# Reshaping a nanobody against an SCP2 domain

The surface we are looking at is a mostly helical patch on an SCP2 domain-containing protein from Actinomycetes, where greasy side chains lie beside charged ones. A 118-residue nanobody covers it.

Here is the target: MNAPAAQPVTYPAAVDRLRSILTSSTLGEVGAVYAFHFTDGGEATLDGSSAAGLGYVDDDPAAHGLTPDFEVRLSREDFAKLVFGELHPMAGMATGRMKLTGSFKQAIKLDRLLKG

And here is the starting nanobody: QVQLQESGGGLVQAGGSLRLSCAASGTSVSILHVGWYRQAPGKERELVAGITSGGGTLYADSVKSRFTISRDNAKNTVYLQMNSLKPEDTAVYYCAALPVENLDPEYWGQGTQVTVSS

The two are predicted to dock like this:
């Protein structure tokens, strides 16, 4: 263990991690379109509708002709924590740090994807 | 054959309480993720609360602190305790369950009406 002091969990690092997780096979297993609405501004899409989906893009789903199956409202800081496993979806909702709209199935699928 | 049966709905005055039950048959509730949804007239169905097989819970902001989801494995039943009810809580409430292994198929109950009067 010779890593430097803990790096801040940042939004750009979280996007990089998410893109490394999202391969054509993992996108196909997602089977859904996720919309992220950032409380500190902006929107993003995780398009896992098929193996040929767009993956993660910094735009809302409507800009790509997509209808979201699941919507997540949270800060960019909490998004980064979610992606790095420092915030779990169930804990985020219980503490009011994130708001989920959509099916319970999609919340569980998102959690499984991020642990991956 | 997995089946879900909701009960406990009815008419209640604002500020009152109801406890909804979702009784499972054909499998153990302990290997299911169970969610409660509601659908008011003219609105889309929305997730209200969920409980994982491991006991983790989630709640919609509109019901947080007022509703509690719980599971009783011995009775093979998931409950939604609804306190401080408001007219805005009026809806048909549905339970739905997902097997933990594959999250498929999704099972749905037939629904129970909750009506909250002023």
């Amino acid at each position: 263990m010779n890593a430097p002091a803990a790096q801040p969990v940042t939004y750009p690092a979280a996007v990089d991690r998410l893109r490394s997780i999202l391969t054509s096979s993992t996108l196909g297993e997602v089977g859904a379109v996720y919309a992220f609405h950032f409380t500190d501004g902006g929107e993003a899409t995780l398009d896992g509708s098929s193996a040929a989906g767009l993956g993660y893009v910094d735009d809302d789903p409507a800009a790509h002709g997509l209808t979201p199956d699941f919507e997540v409202r949270l800060s960019r800081e909490d998004f980064a924590k979610l992606v790095f496993g420092e915030l779990h979806p169930m804990a985020g909702m219980a503490t009011g740090r994130m708001k989920l709209t959509g099916s319970f199935k999609q919340a569980i699928k998102l959690d499984r994807l991020l642990k991956g | 054959q997995v089946q879900l049966q909701e009960s406990g709905g009815g008419l209640v005055q604002a500020g009152g309480s109801l406890r909804l039950s979702c009784a499972a048959s054909g499998t153990s509730v302990s290997i299911l993720h169970v969610g409660w949804y509601r659908q008011a007239p003219g609105k889309e169905r929305e997730l209200v609360a969920g409980i994982t097989s491991g006991g983790g819970t989630l709640y919609a902001d509109s019901v947080k602190s007022r509703f509690t989801i719980s599971r009783d494995n011995a009775k093979n039943t998931v409950y939604l305790q609804m306190n401080s009810l408001k007219p805005e809580d009026t809806a048909v409430y549905y339970c739905a369950a997902l097997p933990v292994e594959n999250l498929d198929p999704e099972y749905w109950g037939q629904g129970t009406q909750v009506t909250v009067s002023s």

Numbering runs sequentially along each chain, without an antibody scheme. All structures are computed, and effects on binding come from a model's assessment of the interface rather than from experiment.

At the outset, the nanobody's His33, Leu47, Thr52 and Leu58 gather around the target's Phe104, while its CDR3 loop reaches the target's Lys105, Ile108 and Arg112. Each step changes the best design so far and is compared with it.

## G56L

We begin in CDR2, where Gly56 has no steady contact with the target. With leucine here, predicted binding is much stronger, and we keep the substitution.

Leu56 packs against the target's Pro89, Leu100, Leu110 and Asp111, probably filling a largely hydrophobic space that glycine leaves empty. The pose also shifts: the binder's Thr52 gains a hydrogen bond to the target's Asp111, while its Leu58 leaves the target's Met90 and Met93.

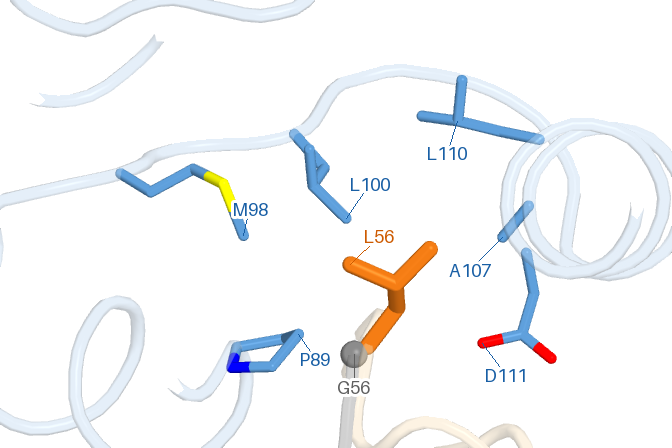
G56L, with the old binder laid onto the new pose, shows the old side chain in gray, the new in orange, and target residues including Pro89, Leu100 and Leu110 in blue. These views use one predicted model apiece and draw its polar contacts as dashes; the discussion ignores those that don't recur across predictions.

## H33F

Next comes His33 in CDR1, which rests on the target's Ile108. Phenylalanine is expected to reduce affinity sharply, so histidine stays. The model cannot place the variant confidently; perhaps the site needs a smaller or more polar ring.

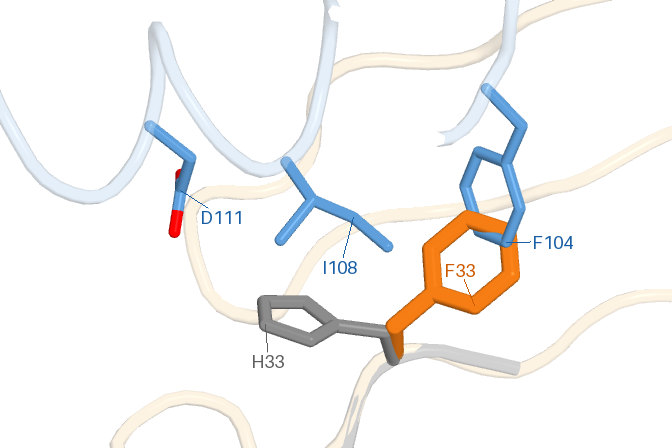
H33F is overlaid on the earlier pose, beside the target's Phe104, Ile108 and Asp111.

## L56N

Now we swap Leu56, which touches the target's Pro89, Leu100, Leu110 and Asp111, for asparagine. This variant is far less likely to bind, by the model, and is dropped. No reliable pose emerges. Asparagine is close to leucine in size, which suggests that greasiness matters here as well as volume.

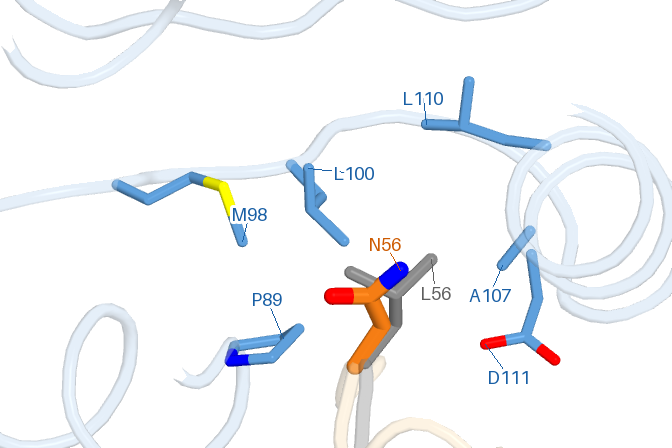
L56N is laid onto the earlier pose near the target's Pro89, Leu100 and Leu110.

## G54I

Gly54, also in CDR2, hydrogen-bonds through its backbone to the target's Asp111. Isoleucine is expected to enhance affinity, and it joins the best design so far.

The backbone bond survives, and the new side chain lies against the target's Asp111, Leu114 and Lys115. Covering a leucine and the hydrocarbon stem of a lysine plausibly explains the gain. Next door, the binder's Ser53 now bonds to that aspartate through its backbone instead of its side chain.

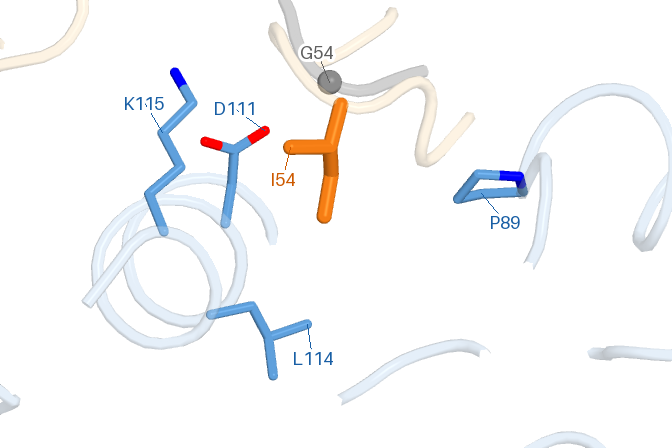
G54I is shown with the target's Asp111, Leu114 and Lys115.

## E101R

In CDR3, Glu101 makes a backbone hydrogen bond to the target's Arg112. Reverse its charge with arginine, and predicted binding is essentially unchanged, so we stay with glutamate. The bond persists, as it can with either side chain, which may be why charge matters so little.

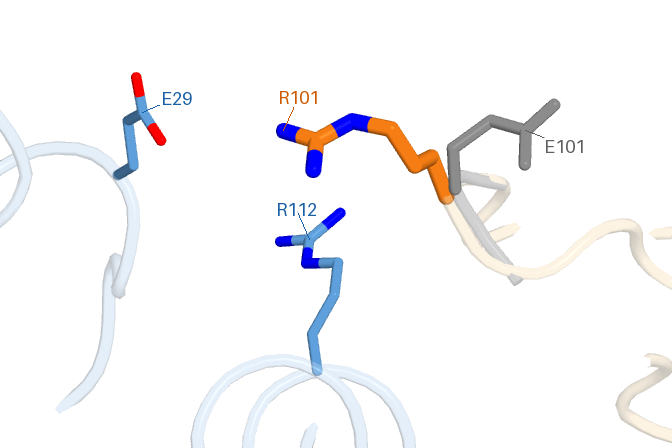
E101R appears with the target's Glu29 and Arg112.

## G50D

Gly50 in CDR2 only grazes the target's Phe104. Aspartate makes predicted binding much weaker and is set aside. There is no dependable pose to inspect, but crowding is a reasonable guess, compounded by putting a charge beside a hydrophobic ring.

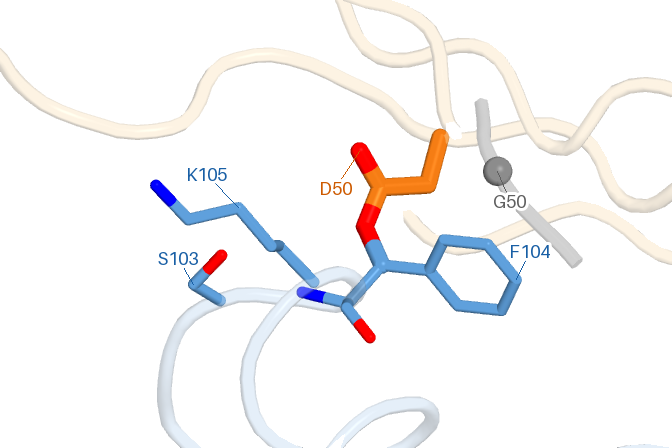
G50D is seen near the target's Ser103, Phe104 and Lys105.

## G35V+G55F

Here two glycines change together. Gly35 in CDR1 brushes the target's Phe104, and Gly55 in CDR2 makes a backbone-to-backbone hydrogen bond with the target's Met90. The pair is expected to reduce affinity greatly, and both glycines remain.

Val35 does pack on the target's Phe104, and Phe55 on its His88. But the binder's Leu47 loses that phenylalanine, and its Leu56 loses the target's Pro89 and Leu100. The added bulk seems to displace existing packing, though we cannot say which substitution is responsible.

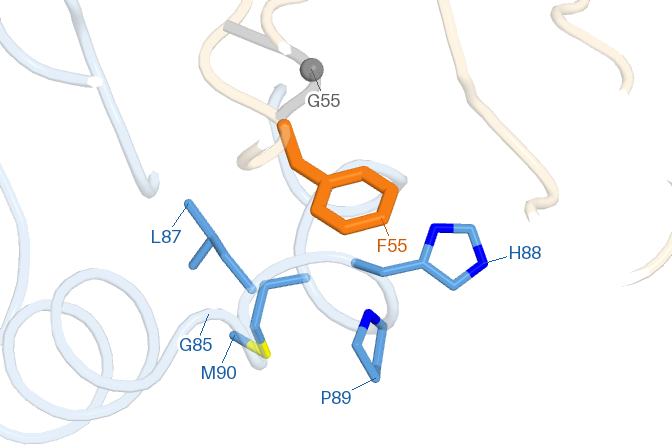
G55F is drawn with the target's His88, Pro89 and Met90.

## L56I+D104E

Leu56 now touches the target's Pro89, Leu100, Ala107 and Leu110, while Asp104 in CDR3 forms a salt bridge with the target's Lys105. Both substitutions are conservative. By the model, the result is much less likely to bind, so neither is kept.

Ile56 retains those contacts except Ala107, and the longer Glu104 hardly reaches the lysine. Altered branching, the missing salt bridge, or both could be the cause.

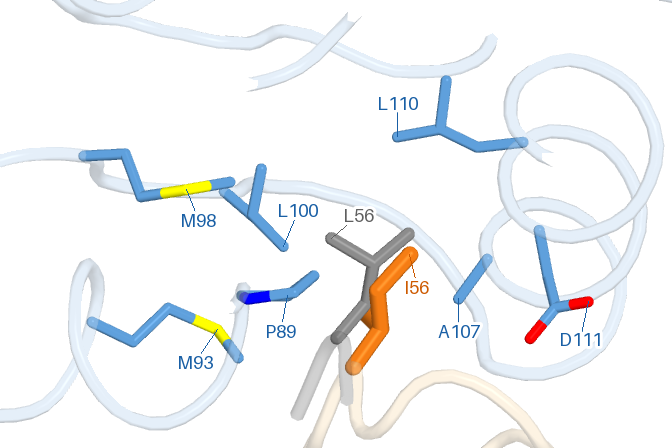
L56I is shown among the target's Pro89, Leu100, Ala107 and Leu110.

## V34I+T52V

Val34 in CDR1 has only glancing contact with the target's Phe104. Thr52 in CDR2 packs on the target's Phe104, Ala107, Ile108 and Asp111, and hydrogen-bonds to the aspartate. With both replaced, predicted binding is weaker, and we leave the pair behind.

Ile34 remains peripheral. Val52 keeps threonine's packing partners but has no hydroxyl for the hydrogen bond, and the binder's Ser53 loses its backbone bond to the same aspartate. Those losses are a plausible cause, although neither substitution is tested alone.

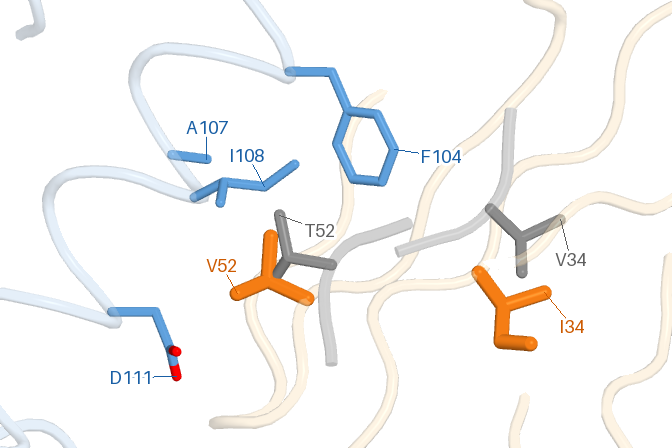
T52V and V34I appear with the target's Phe104, Ala107, Ile108 and Asp111.

## G50L+I54V

We return to Gly50, at the edge of the target's Phe104, and to Ile54, which lies on the target's Asp111, Leu114 and Lys115. A large drop in affinity is expected, and the design stays as it is.

The model finds no convincing pose. Aspartate at binder position 50 had a similar result, hinting at a lack of room, but shortening Ile54 may also contribute.

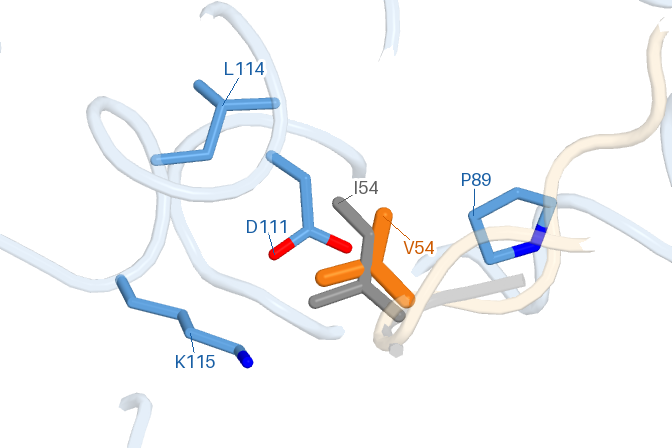
I54V is overlaid on the earlier pose, by the target's Asp111, Leu114 and Lys115.

## L58Y

Leu58 in CDR2 touches the target's Ala107 and its strand residues Phe70 and Leu100. With tyrosine, the nanobody is less likely to bind, by the model, so leucine stays.

Tyr58 lies instead along the target's Gly102, Ser103 and Phe104. The rigid ring apparently fits poorly against the strands and gives up their hydrophobic contact.

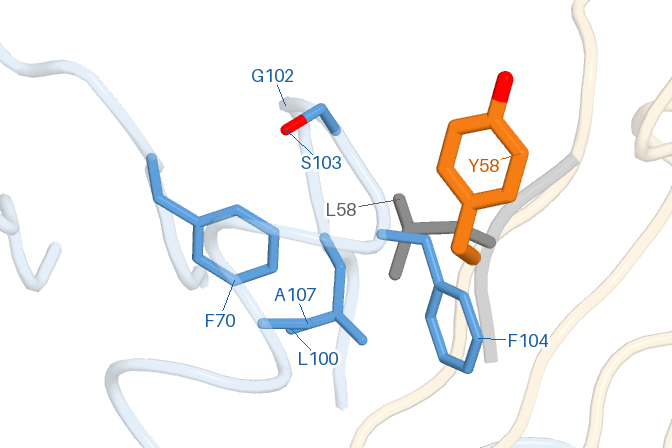
L58Y is shown with the target's Phe70, Leu100, Gly102, Ser103 and Phe104.

## I51N+E101R

Ile51 in CDR2 lightly touches the target's Met90 and Phe104, and Glu101 has its backbone bond to the target's Arg112. Predicted binding is stronger with this pair, and both are carried forward.

Asn51 packs on the target's Met90, while Arg101 only skims its Arg112. The binder's Ser53 regains a side-chain bond to the target's Asp111, and its Leu58 loses the target's Ala107. Since E101R alone made little difference, I51N probably supplies the gain, though the contacts do not explain why asparagine suits the spot.

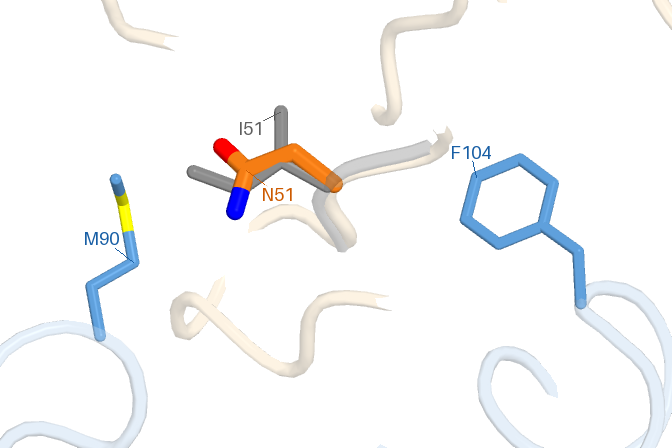
I51N is pictured beside the target's Met90 and Phe104.

## L58M+N102A

Leu58 now rests on the target's Phe70 and Leu100, and Asn102 in CDR3 just brushes the target's Ile108. The variant is about as likely to bind, by the model, and we do not adopt it.

Met58 keeps both contacts and adds the target's Gly102, Phe104 and Ala107; Ala102 stays marginal. Flexible methionine seems to preserve the strand packing that tyrosine gave up, but extra contacts bring this pair no evident gain.

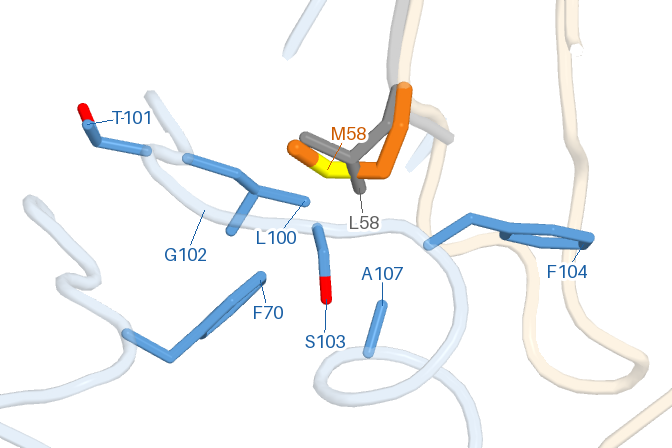
L58M is drawn with the target's Phe70, Leu100, Phe104 and Ala107.

## G55L

Gly55 at this point makes slight contact with the target's Pro89, Met90 and Met93. Leucine is expected to reduce affinity severely and is discarded. No trustworthy pose results. Glycine may be needed for a close approach, or for a backbone bend that other residues resist.

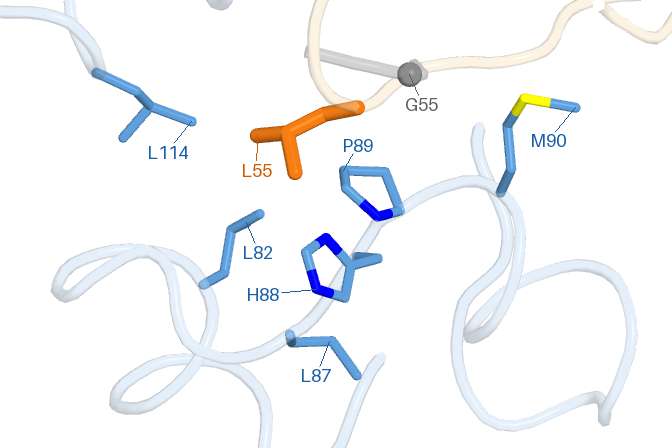
G55L is laid onto the earlier pose near the target's His88, Pro89 and Met90.

## H33F, in a new setting

His33 now touches the target's Asp111 as well as its Ile108. With phenylalanine, predicted binding is again far weaker, and histidine stays. Once more the pose is uncertain. A larger, purely hydrophobic ring may be a poor neighbor for the aspartate.

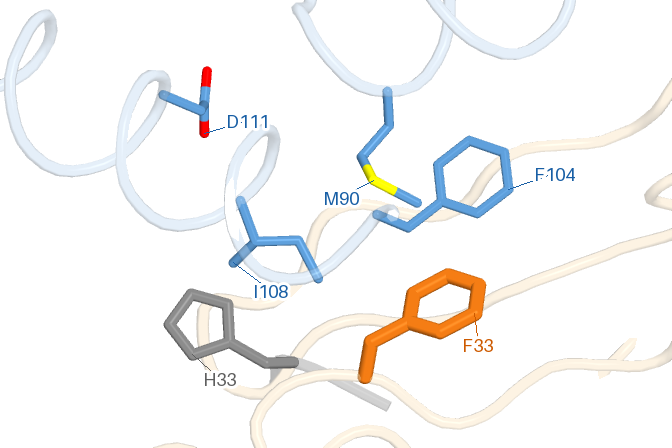
H33F is shown with the target's Phe104, Ile108 and Asp111.

## G55Y+L103V

Gly55 skims the target's Pro89, Met90 and Met93, while Leu103 in CDR3 packs on the target's Lys105, Ile108 and Lys109. Changing both leaves the nanobody far less likely to bind, by the model, and neither is retained.

The pose shifts, neither new residue holds a steady contact, and the binder's Asp104 loses its salt bridge to the target's Lys105. This fits the other results at binder position 55, though the shorter Val103 may share the blame.

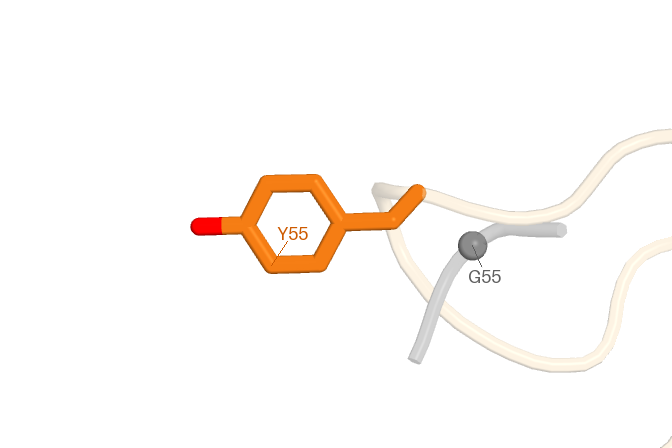
G55Y is shown with the old binder laid onto the new pose, and no target residue close enough to draw.

## What this target asks of a binder

The best design overall carries I51N+G54I+G56L+E101R. Its predicted binding is much stronger than that of the starting nanobody, and the model is confident in its interface.

Its sequence is: QVQLQESGGGLVQAGGSLRLSCAASGTSVSILHVGWYRQAPGKERELVAGNTSIGLTLYADSVKSRFTISRDNAKNTVYLQMNSLKPEDTAVYYCAALPVRNLDPEYWGQGTQVTVSS

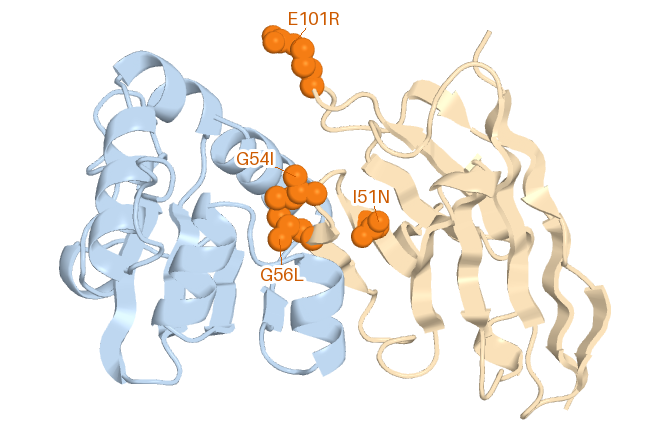
The whole final complex shows the target in pale blue, the binder in pale orange, and side chains that differ from the start as orange spheres.

The predictions favor an interface carried by CDR2, with aliphatic side chains at three binder positions. Leu56 meets the target's Pro89, Leu100 and Leu110; Ile54 covers its Leu114 and Lys115; and leucine, or perhaps methionine, at 58 reaches its Phe70 and Leu100.

They also favor polar partners around the target's Asp111: the binder's Thr52, Ser53 and His33, and the backbone of Ile54. Asparagine appears useful at binder position 51. In CDR3, Leu103 and the salt-bridging Asp104 look worth preserving, although each was changed only in a pair, while charge at 101 seems to matter little.

Finally, the predictions argue against phenylalanine at binder position 33, asparagine at 56 and tyrosine at 58, and for leaving Gly50 and Gly55 alone. Some glycines mark space to fill, and others seem to be what lets the loop fit.